Mutations in a nanobody against an S26 family signal peptidase

The target was the S26 family signal peptidase of Ferrimicrobium sp.

Target sequence: MRRRARLALSLPSLVMASGALAWAMVQRYEVVGDSMCPTLTHGDRLLVLKWRWVPVGRILVLQDSHSDDPFIKRLVRRSHSSIWVEGDNSLGSTDSRQLGWFSNKSVVGWAIYRYYPSSRAGSLIGE

Starting nanobody, numbered sequentially along the chain: EVQLVESGGGLVQPGGSLRLSCTASGMTYKINSMGWYRQAPGNQRELAATITSSGDTEYADSVKGRFTISRDKNTVYLQMNSLKPEDTAVYYCHLALIDDDDGVDRYWGQGTQVTVSS

Predicted complex (target, then binder):
Amino acid sequence: MRRRARLALSLPSLVMASGALAWAMVQRYEVVGDSMCPTLTHGDRLLVLKWRWVPVGRILVLQDSHSDDPFIKRLVRRSHSSIWVEGDNSLGSTDSRQLGWFSNKSVVGWAIYRYYPSSRAGSLIGE
Amino acid sequence: EVQLVESGGGLVQPGGSLRLSCTASGMTYKINSMGWYRQAPGNQRELAATITSSGDTEYADSVKGRFTISRDKNTVYLQMNSLKPEDTAVYYCHLALIDDDDGVDRYWGQGTQVTVSS
Repeated sequence: MRRRARLALSLPSLVMASGALAWAMVQRYEVVGDSMCPTLTHGDRLLVLKWRWVPVGRILVLQDSHSDDPFIKRLVRRSHSSIWVEGDNSLGSTDSRQLGWFSNKSVVGWAIYRYYPSSRAGSLIGE
Repeated sequence: EVQLVESGGGLVQPGGSLRLSCTASGMTYKINSMGWYRQAPGNQRELAATITSSGDTEYADSVKGRFTISRDKNTVYLQMNSLKPEDTAVYYCHLALIDDDDGVDRYWGQGTQVTVSS
């Protein structure tokens, strides 16, 4: 038998597969605490793009192997694979100012959109 | 077992200089960064200076121009010039290692007292 099975994807299947893949790259997070006030407020719900190379100046989500919970900070500076992160609320944030450098491997993703509450919903990309 | 050996603290008059050193040993992972944090009585521990494995530095605003951090392999140095009474604190060596998971292992020295007083 010389015939090979060919998988032909229809245009609707390609569109659905592309949409499912894009949605798999995005995850929801809820803001806990005040470290990013006033930019983010406790209870804000965010869409996070799962991409480790977040641009400097942007809001990222971190998960350190020594932390039980992920946390949200601003990327202030990168030195190769080392990152310096700070909360926008300096008085209410425990961050690189106390802990020093983090690894870029700790980055979960880039917070790109606040979807809740509806009164403050909007893009975070420029933030 | 990771160990940090600090030295170079002491008592000095205002305007004087001290040089702190810290040697790290027992690491099984690569160094992410080394540095110095300080804690005055009644205050939180705060950054003084840090240096990454690639040589990039970060200083607290209060010490810029007066302190210089440098690293030679597993030893970090802090040259402290033009010392002020406000620099009086316990200085802790800080070591960050890149672990094989997604994080950074952090280690602190026992601390060395720096006292700036006339």

All structures and binding effects described here were computed, and confirming them would take experiments.

1. The first design carried V104→Y in the binder's CDR3, where valine lay against target F102 and S103. The mutation was predicted to be neutral for binding. Tyrosine kept those contacts, reached target W101 and hydrogen-bonded to target S82. Among other shifts, binder T52 lost its hydrogen bond to target S79, so gains and losses may have cancelled. The starting nanobody remained the working design.

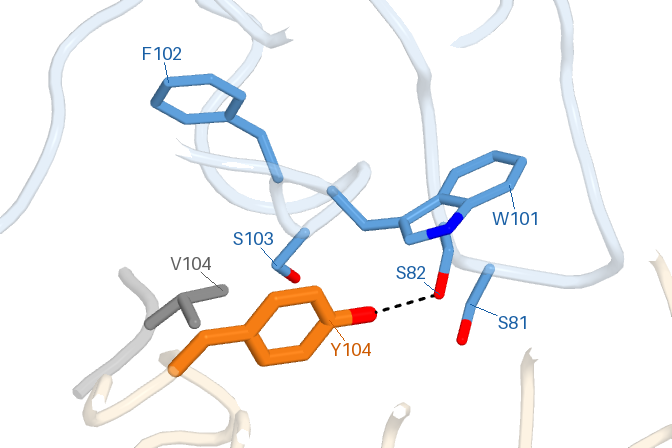
V104→Y beside target S82, W101, F102 and S103, with the old side chain gray, the new one orange and target residues blue. Only one of the repeated predictions is pictured each time, with dashes for its possible hydrogen bonds; only those that persist from model to model count as bonds in the text.

2. T52→M replaced a CDR2 threonine that hydrogen-bonded to target S79 and rested on target W101. For this mutation, predicted binding was lower. The methionine could not be placed reliably, but it lacks a hydroxyl and may have been too long for the site. T52 was kept.

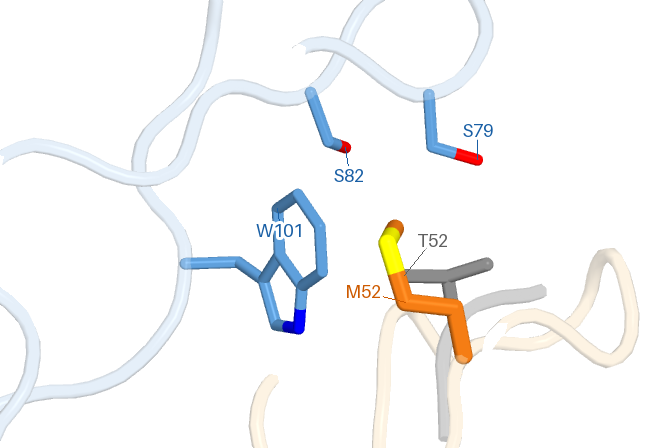
T52→M with target S79, S82 and W101.

3. S54→D changed a CDR2 serine that hydrogen-bonded to target S79 and H80. The computed affinity was conserved, and serine stayed. Aspartate still bonded to S79 and lay against H80, suggesting that the lost hydrogen bond to the histidine mattered little.

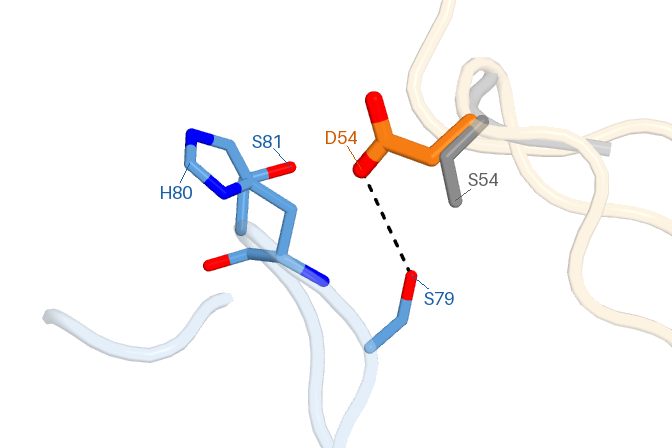
S54→D near target S79, H80 and S81.

4. R106→M removed a CDR3 arginine that formed a salt bridge with target D64, hydrogen-bonded to the target backbone at L99 and W101, and touched target L99 and F102. This binder was expected to bind far less avidly than the working design and was dropped. Its geometry was uncertain, but methionine cannot donate the hydrogen bonds of a guanidinium group, a likely cause.

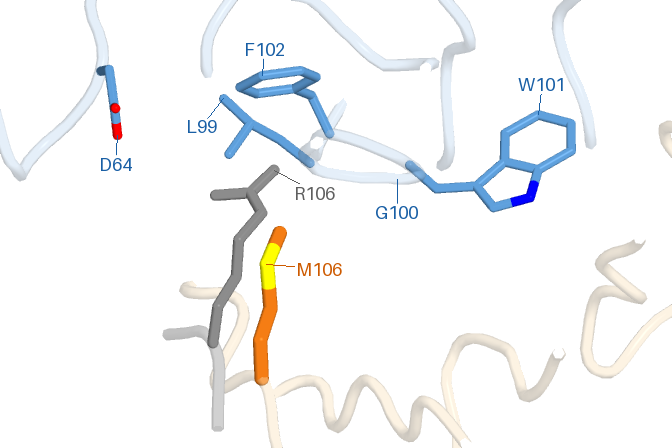
R106→M with target D64, L99, W101 and F102.

5. D105→A shortened a CDR3 aspartate that hydrogen-bonded to target H66. According to the prediction, it made the binder worse at holding the target. Alanine hardly reached the histidine, and the loss of a larger, polar side chain may have been responsible. D105 was retained.

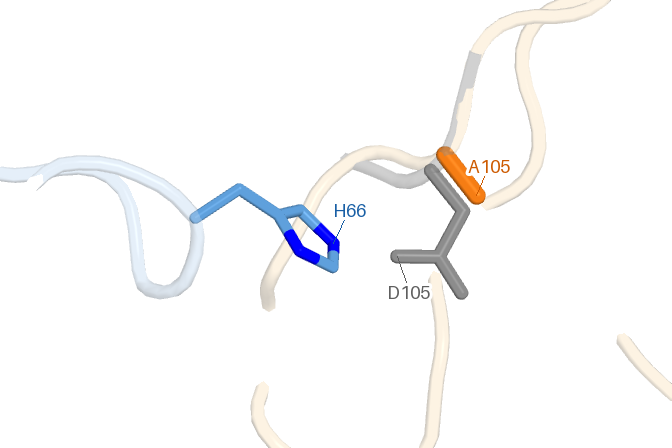
D105→A beside target H66.

6. S33→R enlarged a CDR1 serine that sat against target W101. It was a large setback for predicted binding and was not adopted. No dependable structure emerged, though a long, charged side chain plausibly found too little room beside the indole ring.

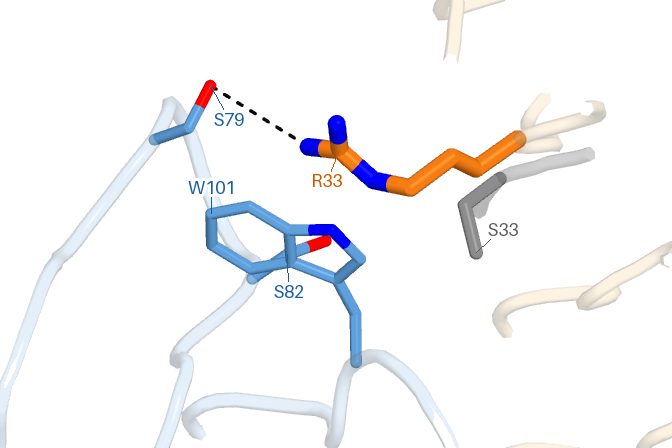
S33→R with target S79, S82 and W101.

7. T52→S took the methyl group from the threonine that contacted target S79 and W101. Modelled binding was lower, so threonine stayed. Serine preserved the hydrogen bond to S79 but no longer met W101. Together with the methionine result, this suggested a site suited to a compact residue offering both a hydroxyl and some nonpolar surface.

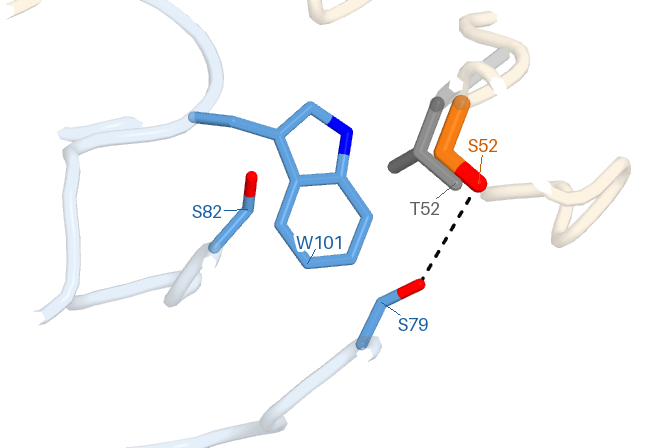
T52→S near target S79, S82 and W101.

8. E58→D shortened a CDR2 glutamate that formed a salt bridge with target R77 and lay along target W84. The predicted affinity was compromised, and the mutation was set aside. Aspartate still paired with R77 but lost W84, which implied that reaching the tryptophan mattered and that charge alone was insufficient.

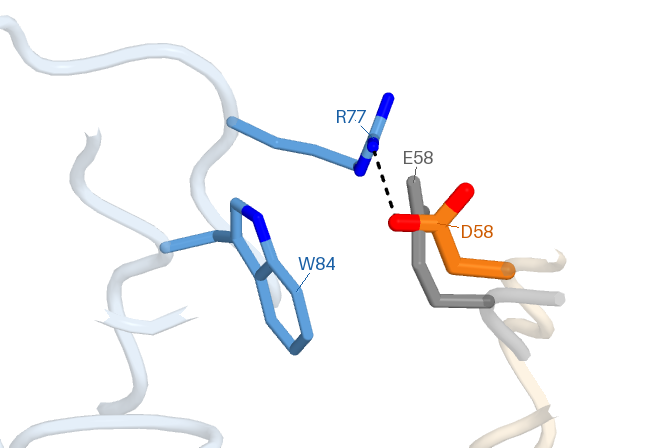
E58→D with target R77 and W84.

9. D105→K reversed the charge of the aspartate bonded to target H66. The binder was expected to bind about as avidly as the working design, which stayed unchanged. Lysine only grazed H66, just as alanine had. Loss of that hydrogen bond therefore could not by itself account for the alanine result, and the contacts left the difference unexplained.

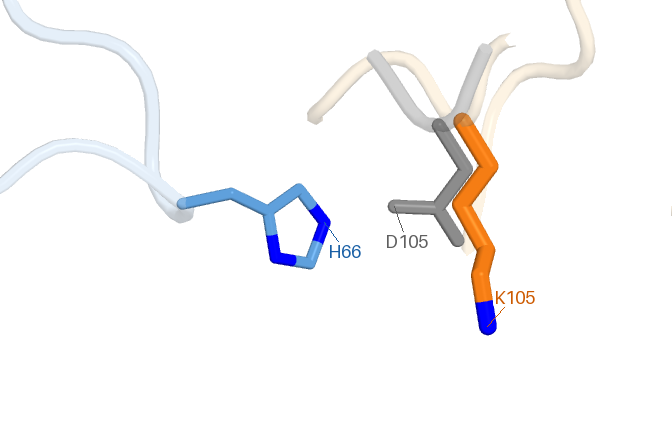
D105→K beside target H66.

10. V104→L lengthened the valine next to target F102 and S103. By the prediction, the binder was no better or worse at holding the target, and valine was kept. Leucine met target W101 and F102, but binder S33 and R106 lost packing contacts. As with tyrosine, added bulk seemed mainly to redistribute contact.

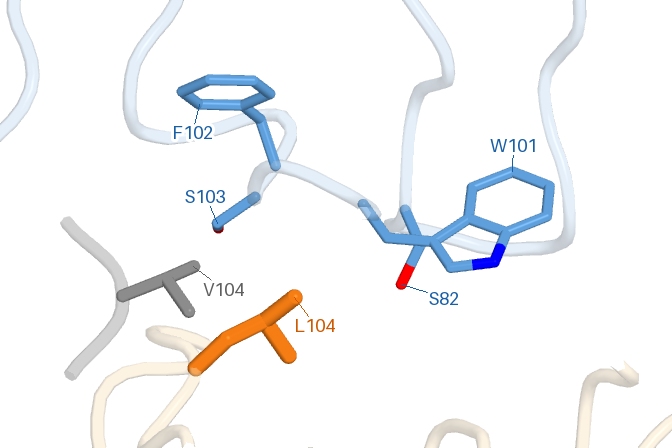
V104→L with target S82, W101, F102 and S103.

11. D102→N removed the charge from a CDR3 aspartate lying against target K105. It was a neutral change for computed binding and was not carried forward. Asparagine, similar in shape, made the same contact, so the charge appeared dispensable in this setting.

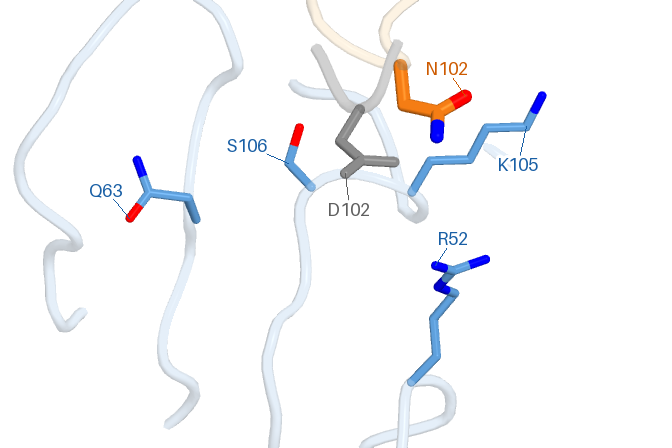
D102→N near target R52, Q63, K105 and S106.

12. D99→N altered a CDR3 aspartate that hydrogen-bonded to target S65. For this mutation, predicted binding was steady. The amide kept the bond, which probably required only a polar partner. The working design retained D99.

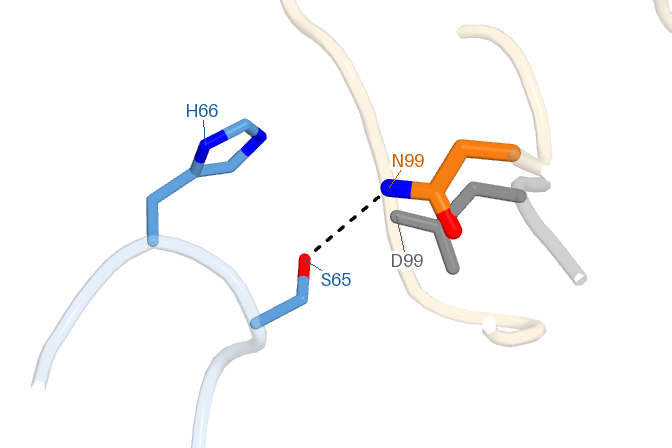
D99→N with target S65 and H66.

13. E58→M put a nonpolar side chain in place of the glutamate that paired with target R77 and touched target W84. The computed affinity was improved, and this became the working design. Methionine lay against both W84 and W101 of the target. The salt bridge to R77 was gone, and binder R106 lost its own to target D64, along with its contact with target F102. A flexible thioether suits aromatic faces, and that packing apparently outweighed the losses.

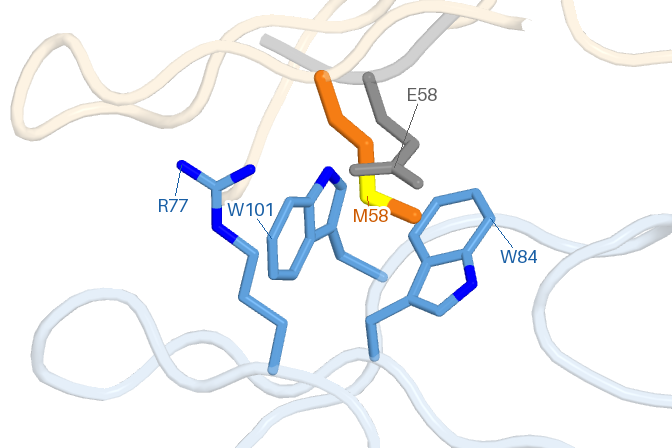
E58→M with target R77, W84 and W101.

14. D56→E, made alongside M58, lengthened a CDR2 aspartate that touched and hydrogen-bonded to target S79. This binder was expected to bind less avidly than the working design, so D56 stayed. Glutamate kept the S79 bond and added a salt bridge to target R77, leaving the decline without an evident cause in the contacts.

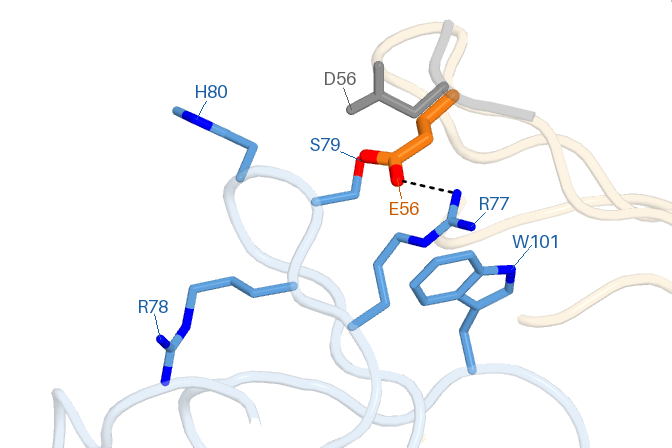
D56→E near target R77, S79, H80 and W101.

15. G103→A added a methyl group to a CDR3 glycine that only brushed target D64, S65, S103 and S106. According to the prediction, the binder became worse at holding the target, and glycine was kept. Alanine made only marginal contact with S65, and binder D102 lost a backbone hydrogen bond to target S106. Glycine may have allowed a loop shape that alanine resisted.

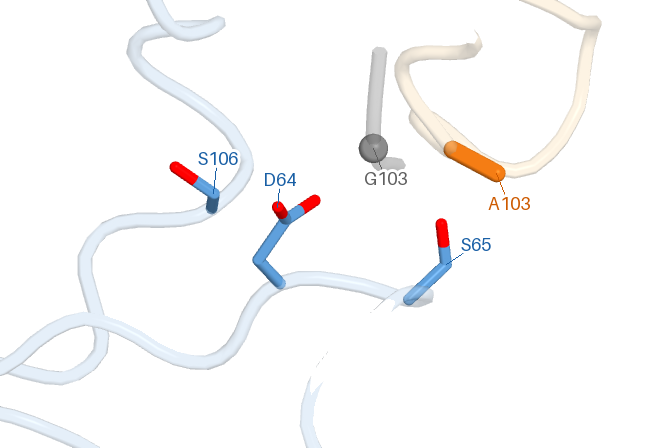
G103→A with target D64, S65 and S106.

16. N32→L replaced a CDR1 asparagine that hydrogen-bonded to target S82. In the binder carrying M58, it was an improvement for predicted binding and was adopted. Leucine nestled against target S82, W101 and F102. Binder D102 traded its backbone bond to target S106 for a salt bridge with target K105, and binder G103 gained a backbone bond to target S65. Covering the aromatic rings probably helped, although the CDR3 shifts may also have contributed.

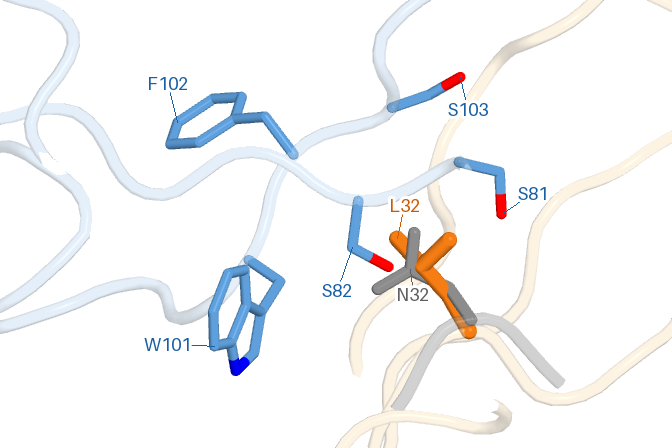
N32→L with target S82, W101 and F102.

The best design combined E58→M and N32→L. It was predicted to bind far better than the starting nanobody, with moderate confidence in the modelled interface.

Final sequence: EVQLVESGGGLVQPGGSLRLSCTASGMTYKILSMGWYRQAPGNQRELAATITSSGDTMYADSVKGRFTISRDKNTVYLQMNSLKPEDTAVYYCHLALIDDDDGVDRYWGQGTQVTVSS

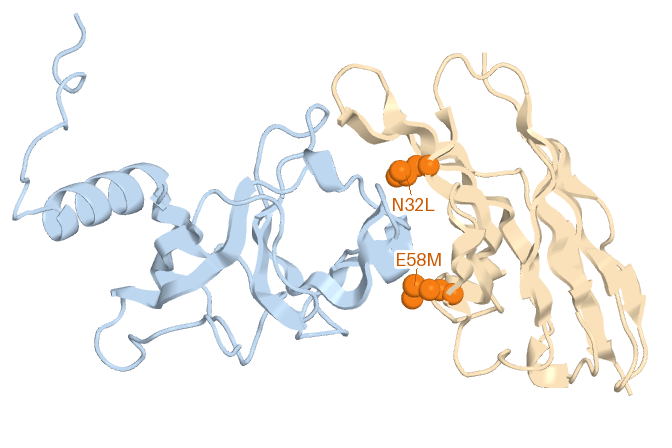
The final complex, with the target pale blue, the binder pale orange and the side chains changed by N32→L and E58→M as orange spheres.

The predictions favored a binder that covered target W84, W101 and F102 with medium-sized nonpolar side chains, namely leucine at binder position 32 and methionine at 58, even at the cost of polar contacts. Binder L47 and T50 shared this patch, and Y37 bonded to the target backbone, but none of these was varied. Beside target W101, the preferred residues were a small serine at 33 and threonine at 52. Arginine was strongly favored over methionine at 106, probably for its hydrogen bonds to the target backbone, which persisted after its salt bridge had gone.

Binder positions 54, 99, 102 and 104 tolerated the replacements tried without predicted gain, and 105 accepted aspartate or lysine. The predictions argued most strongly against arginine at 33 and the loss of R106. They also disfavored methionine or serine at 52, a longer acid at 56, a shorter one at 58, and alanine at 103 or 105.